Stepwise variants of a nanobody against Veillonella NusB

The target is NusB, a transcription antitermination protein from Veillonella. The site considered here is formed by several helices and their neighbouring loops.

Target sequence: MKQNRNRRQARLYAFQSLYAKEFHNPEETVIMPEEESNSNGAMDVAYAEAIINGVTANQSILDELLQAHSPKRKIGQLGAVERNVLRLAAWELTVSPEAINPRIVINEAVQLAKDFGSDKGYKFINAVLDAIAKEKQVKKDSPAVAVENESEVKSDVKAR

Starting nanobody (VHH) sequence: QVQLVESGGGMVQPGGSLRLSCAASGFTFSRAIMSWVRRAPGKGPEWVSSIFPGFGIALYADSVKGRFTISRDNAKNTLYLQMNSLKPEDTALYYCAKEKPGKMYEYDDWGQGTQVTVSS

Backbone model:
């Protein structure tokens, strides 16, 4: 079972693990299995671990990206739910080695925010993640050809 | 409305064990982050342990790690705290609490508490 449901459960587990680390006990004894002991039996454990490890290893870069798209609020001043949903989703949109449809990433993030977060926090999450997804699309659509052509033209004009 | 009823407290000698229970009703227990909080004589409330819904990720205060085990039974709407290797400093009124959604360390509902006394 490797459908979207398996990854939905993996995102839920990863989010709860990241959120739990925001409590004042950084050395958490996780009862959740490194093995397949959850009642669903459907979670993609490898993907959950990839998210947790990826977000943890890249937290500074992810927070900088999130901060660039959150001009009115510091990332550290967000609620812990919103902050960790944003980190998870930003990792999926940018750092993840797998290309994931941004609409899926954003929809899953909004759902987590609705389930665990403040009443209107999901709107903020949607706006931040949409901006990040659009920025990534622009960078993907800016091939070296465009940069190459622009440099050559400007150089010729200036020589006169 | 929301009801949280703790039980299982009592007097034990140091090194003893107790199992606390909290019967919950009036909310969707299976979707709530549940916690144990204690209030020792002359002290403010101290967070002890929390357990997340779904996968049951559990967190513990450093003072109880390795000795206490939080668990939940969603079919019975019941939260548990297994307390082993009890020490005199564990003497307190133990509360079952339901965390406010999206508000870390804030609780919108509490039980009456159950007294745990550890003394020789």
């Amino acid at each position: 079972m490797k459908q979207n449901r398996n990854r939905r459960q993996a995102r839920l587990y990863a989010f709860q693990s990241l959120y739990a680390k925001e409590f004042h006990n950084p050395e958490e004894t996780v009862i959740m299995p490194e093995e397949e002991s959850n009642s669903n039996g459907a979670m993609d454990v490898a993907y959950a671990e990839a998210i947790i490890n990826g977000v943890t290893a890249n937290q500074s870069i992810l927070d900088e990206l999130l901060q660039a798209h959150s001009p009115k609020r510091k990332i550290g001043q967000l609620g812990a739910v919103e902050r960790n949903v944003l980190r998870l989703a930003a990792w999926e949109l940018t750092v993840s080695p797998e290309a994931i449809n941004p609409r899926i990433v954003i929809n899953e993030a909004v759902q987590l925010a609705k389930d665990f977060g403040s009443d209107k926090g999901y709107k903020f999450i949607n706006a931040v993640l949409d901006a990040i997804a659009k920025e990534k699309q622009v960078k993907k659509d800016s091939p070296a050809v465009a940069v190459e052509n622009e440099s050559e033209v400007k150089s010729d004009v200036k020589a006169r | 409305q929301v009801q949280l009823v703790e039980s299982g407290g009592g007097m034990v000698q140091p090194g003893g064990s107790l199992r606390l229970s909290c019967a919950a009703s009036g909310f969707t227990f299976s979707r709530a982050i549940m916690s144990w909080v204690r209030r020792a004589p002359g002290k403010g409330p101290e967070w002890v342990s929390s357990i997340f819904p779904g996968f049951g990720i559990a967190l513990y205060a450093d003072s109880v790690k390795g000795r206490f085990t939080i668990s939940r039974d969603n079919a019975k709407n019941t939260l548990y705290l297994q307390m082993n290797s009890l020490k005199p400093e564990d003497t307190a009124l133990y509360y079952c609490a339901k965390e406010k959604p999206g508000k870390m360390y804030e609780y919108d509902d509490w039980g009456q508490g159950t007294q745990v006394t550890v003394s020789s």

All structures and effects on binding described here are computed, not measured. Residues are numbered sequentially along each chain rather than by an antibody scheme. Each step makes one or more swaps in the parent sequence, meaning the best binder so far, and is compared with it.

With G54F in place, the binder is predicted to outperform the starting sequence. The start has no reliable binding pose, whereas the new Phe54 in CDR2 rests against target Leu12 and Phe116, and its backbone hydrogen-bonds to target Ser39. The ring plausibly supplies a hydrophobic anchor that glycine cannot. The swap is kept.

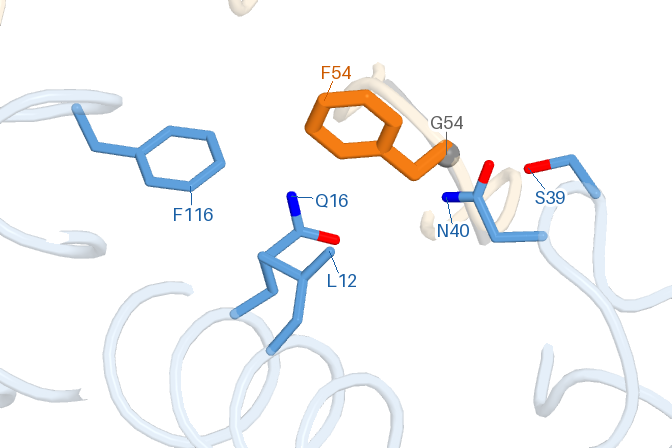
G54F with target Leu12, Gln16, Ser39 and Phe116, with the old side chain gray, the new one orange and target residues blue. In every panel, a dashed line is a polar contact in that particular model; the text counts only contacts that most of the models share.

The prediction for I57F, also in CDR2, is a setback. Both side chains contact target Tyr13 and Gln16, but the ring exchanges target Val30 for Ser17. Binder Trp47 and Phe55 also lose contact with target His24 and Asn38, respectively, suggesting that the added bulk shifts the binder. Ile57 stays.

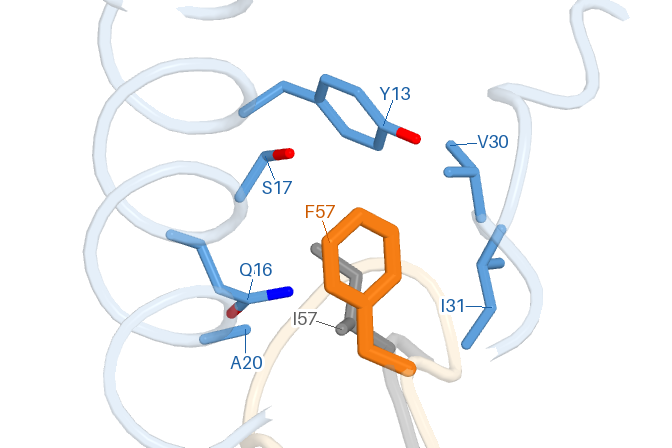
I57F with target Tyr13, Gln16, Ser17 and Val30.

Together, L59P in CDR2 and Y105F in CDR3 are computed to stabilize binding. Proline meets target Ala20 and Phe23 as leucine did, and binder Phe105 remains against Phe23 without the hydroxyl. Elsewhere, contacts with target Asn38 and Val30 disappear, so the contacts do not explain the gain. Both swaps enter the parent sequence.

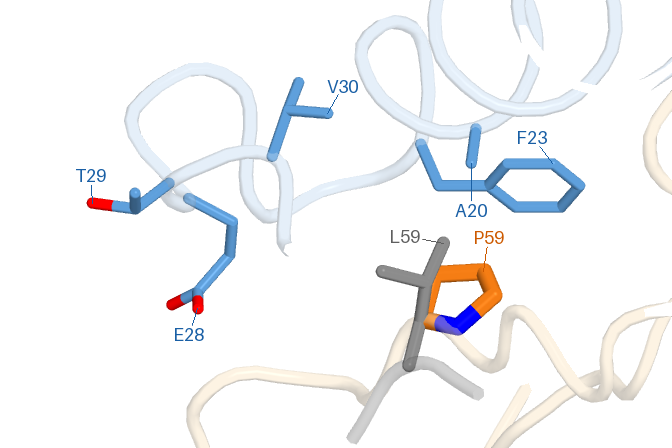
L59P with target Ala20, Phe23 and Glu28.

With the reversion P59L, the binder is predicted to fall far below the parent sequence. Position 59 still touches target Ala20 and Phe23, and binder Phe54 gains contact with target Phe116, but the salt bridge from framework Lys65 to target Glu28 is lost. In this background, the rigid proline may help position that bridge, and it probably accounts for the preceding gain. Pro59 is retained at this step.

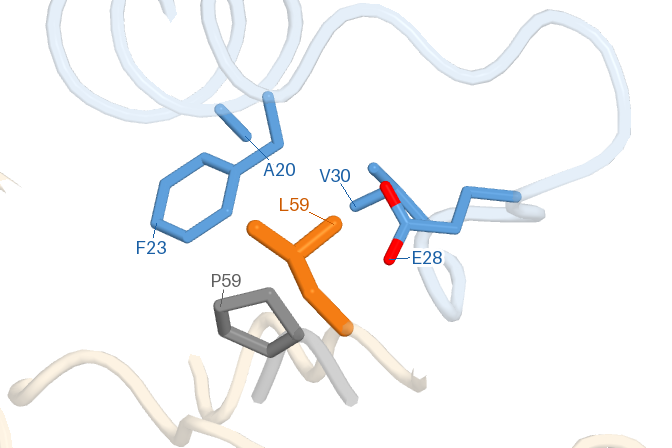
P59L with target Ala20, Phe23, Glu28 and Val30.

The CDR3 swaps E99R, G102Y and F105L amount to a large predicted setback. In the parent, Glu99 hydrogen-bonds to target Tyr19, Gly102 forms a backbone-to-backbone hydrogen bond with target Phe116, and Phe105 lies against target Phe23. The variant cannot be placed reliably and is dropped. Charge reversal, added bulk or the lost ring could each contribute.

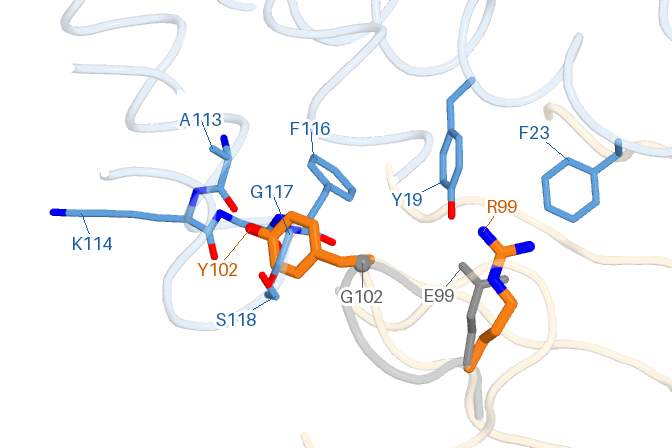
G102Y and E99R overlaid on the parent's pose, with target Tyr19, Phe23 and Phe116.

The combination of I57V, G102L and F105W is computed to destabilize binding severely, leaving no dependable pose. It shortens the side chain facing target Tyr13 and Gln16, replaces the glycine bonded to target Phe116, and enlarges the ring beside target Phe23. Like the previous step, it fits a need for glycine at binder position 102 without isolating it. None of the swaps is kept.

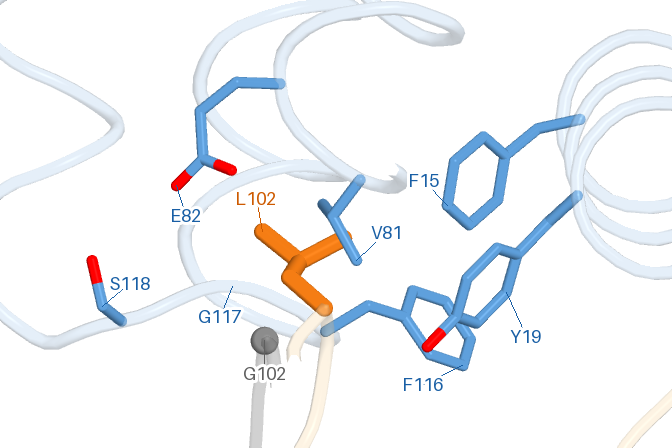
G102L overlaid on the parent's pose, with target Tyr19, Val81, Glu82 and Phe116.

With P59L, E99L and P101Y in place, the binder is predicted to outperform the parent sequence by a wide margin. In CDR3, Pro101 only grazed target Phe116, Gly117 and Ser118. Tyr101 lies against all of them, reaches target Val81 and Glu82, and hydrogen-bonds to Glu82. Binder Leu99 gives up the hydrogen bond to target Tyr19 and makes only faint contact, while Leu59 keeps proline's partners.

Nearby, binder Pro53 gains target Phe116, binder Phe54 gains packing and a backbone hydrogen bond with target Gln16, and the Gly102 backbone switches from target Phe116 to Ala80. Tyrosine, with its broad ring and polar tip, suits this mixed surface, although the gain cannot be assigned to one swap. All three are carried forward, so proline at position 59 is dispensable in this setting.

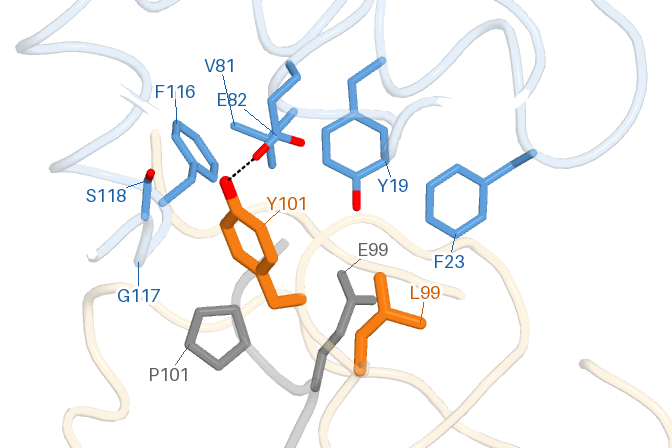
P101Y and E99L with target Tyr19, Phe23, Val81, Glu82 and Phe116.

For F55L, I57L and G102V, the prediction is a major setback. In the parent, Phe55 of CDR2 sits among target Gln9, Leu12, Tyr13 and Met43, Ile57 meets target Tyr13 and Gln16, and Gly102 bonds to the backbone of target Ala80. The variant has no trustworthy pose, perhaps because both loops lose their fit, and it is discarded.

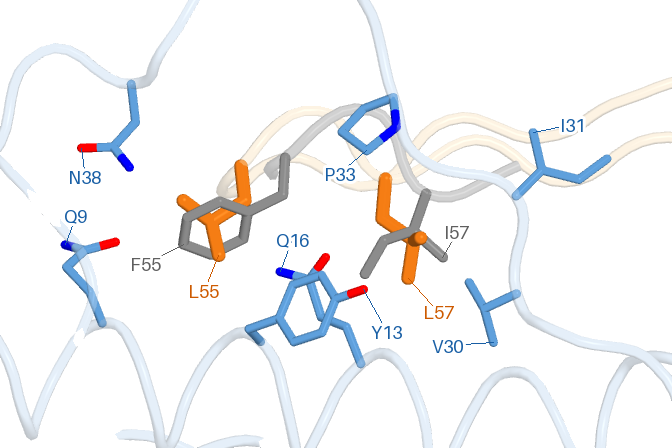
F55L and I57L with target Gln9, Tyr13, Gln16 and Val30.

The computed verdict on I33F in CDR1 with S50L in CDR2 is strongly destabilizing for binding. The original side chains contact target Tyr19 and Phe23, respectively. Both replacements are larger and may crowd these rings, but the modelled complex is too uncertain to confirm this. The parent sequence stands.

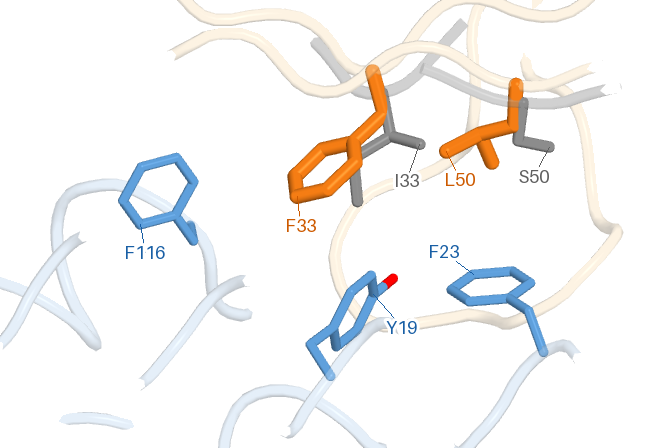
I33F and S50L with target Tyr19, Phe23 and Phe116.

With F55L alone, the binder is predicted to underperform the parent sequence badly, and no convincing pose remains. Leucine is hydrophobic, but it apparently cannot span target Gln9, Leu12, Tyr13 and Met43 as the flat ring does. This swap could by itself explain the earlier loss with F55L, I57L and G102V. Binder Phe55 is kept.

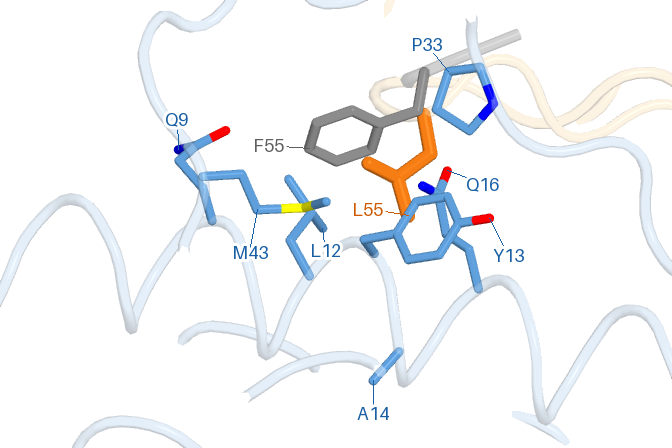
F55L overlaid on the parent's pose, with target Gln9, Leu12, Tyr13 and Met43.

The CDR2 pair F52Y and P53R brings a large predicted setback. Binder Phe52 normally lies along a target helix at Gln16, Tyr19, Ala20 and Phe23, while Pro53 touches target Phe116. Burying a hydroxyl or a charge here could be costly, as could loosening the loop. The variant's placement is uncertain, and neither swap is adopted.

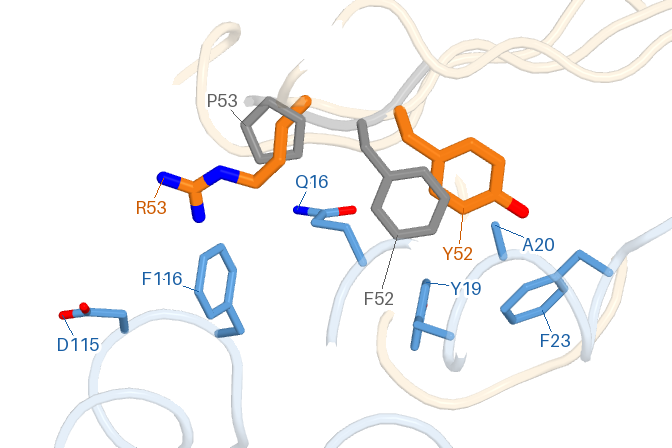
F52Y and P53R with target Gln16, Tyr19, Ala20, Phe23 and Phe116.

On its own, S50G is computed to destabilize binding sharply, with no reliable pose. Glycine removes the small side chain that meets target Phe23 and may make the start of CDR2 too flexible. Together with the variant containing S50L, this suggests a narrow size preference. Binder Ser50 remains.

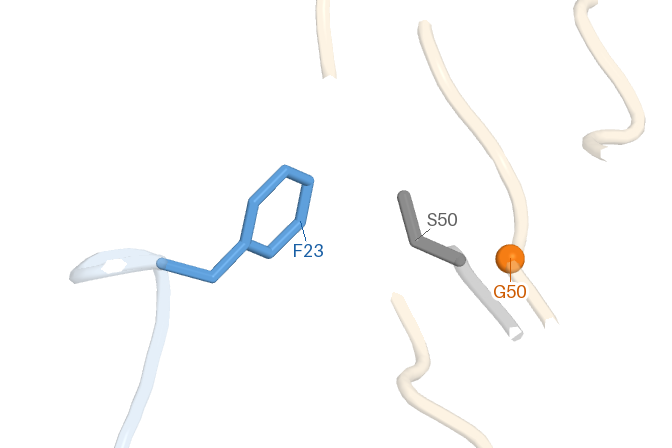
S50G with target Phe23.

With F52L, F54Y and Y101K in place, the binder is predicted to underperform the parent sequence. Leu52 keeps target Gln16 but loses Tyr19, Ala20 and Phe23. Binder Tyr54 keeps target Leu12 and Phe116 but loses Gln16. Binder Lys101 leaves target Val81 and Glu82 and hydrogen-bonds to the backbone of target Lys114 and Asp115. These bonds, and new contacts from binder Pro53 and Phe55 to target Gln16, apparently do not repay the lost aromatic packing. The variant is set aside.

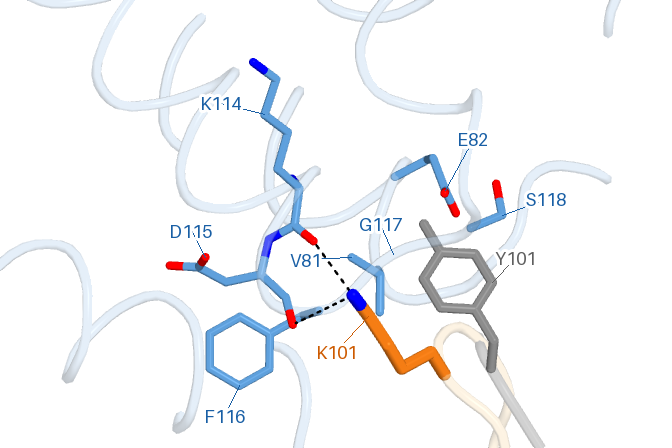
Y101K with target Val81, Glu82, Lys114, Asp115 and Phe116.

The predicted result of R31L, I57L and Y101H is a severe setback. Leucine cannot form the salt bridge between CDR1 Arg31 and target Asp115, the branching changes beside target Tyr13 and Gln16, and histidine may be too short to reach target Glu82. No credible pose emerges and the effects cannot be separated. The parent sequence is unchanged.

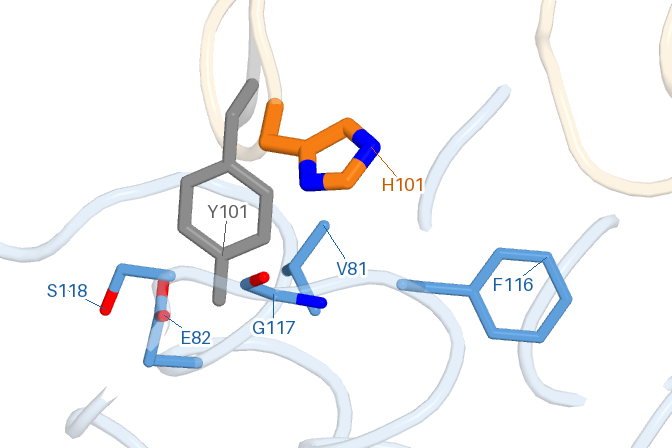
Y101H with target Val81, Glu82, Phe116, Gly117 and Ser118.

The pair I57V and Y101K is computed to be strongly destabilizing for binding. Val57 retains target Tyr13 but trades Gln16 for Val30. Binder Lys101 again turns to the backbone of target Lys114 and Asp115, giving up most of tyrosine's contacts. The Gly102 backbone moves from target Ala80 to Phe116, binder Met104 trades target Tyr19 for Ala80, and binder Ser50 loses target Phe23. This suggests a broadly disturbed fit, and neither swap is kept.

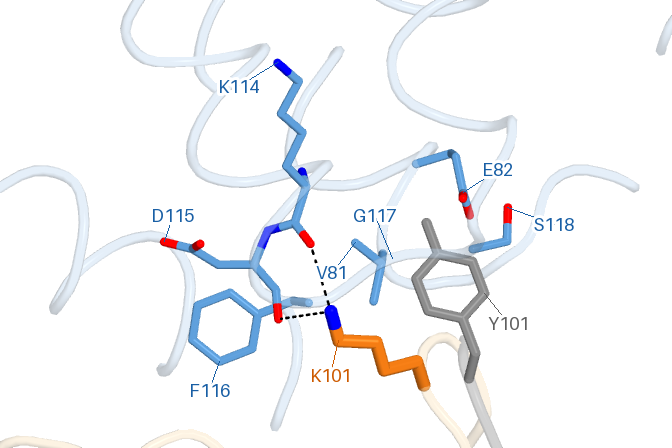
Y101K with target Glu82, Lys114, Asp115, Phe116 and Ser118.

The best design overall carries G54F, E99L, P101Y and Y105F, with position 59 back at its original leucine. It is predicted to bind far better than the start, with a confidently modelled interface.

Final sequence: QVQLVESGGGMVQPGGSLRLSCAASGFTFSRAIMSWVRRAPGKGPEWVSSIFPFFGIALYADSVKGRFTISRDNAKNTLYLQMNSLKPEDTALYYCAKLKYGKMFEYDDWGQGTQVTVSS

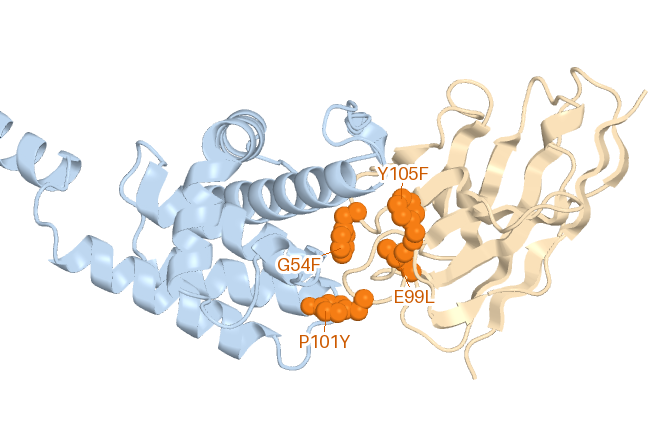
The final complex, with the target pale blue, the binder pale orange and side chains that differ from the start as orange spheres.

The predictions favor an aromatic CDR2, with Phe52, Phe54 and Phe55 covering the target's helical face from Gln9 to Phe23 and reaching Phe116. Single swaps support binder Phe54, Phe55, a small Ser50 and a branched, medium-sized Ile57. Binder Trp47, Leu59, Met104 and Phe105 add hydrophobic packing around target Phe23. Combined swaps point less directly to a tyrosine at 101 that reaches target Glu82, and to glycine at 102. Binder Arg31 and Lys65 provide positive partners for target Asp115 and Glu28.

The predictions disfavor shrinking binder position 50 or 55 and placing a ring at 57. Variants with lysine or histidine at 101, or added bulk at 33, 50 or 102, also fare poorly, though always alongside other swaps. The choice between proline and leucine at 59 is best judged in each new background.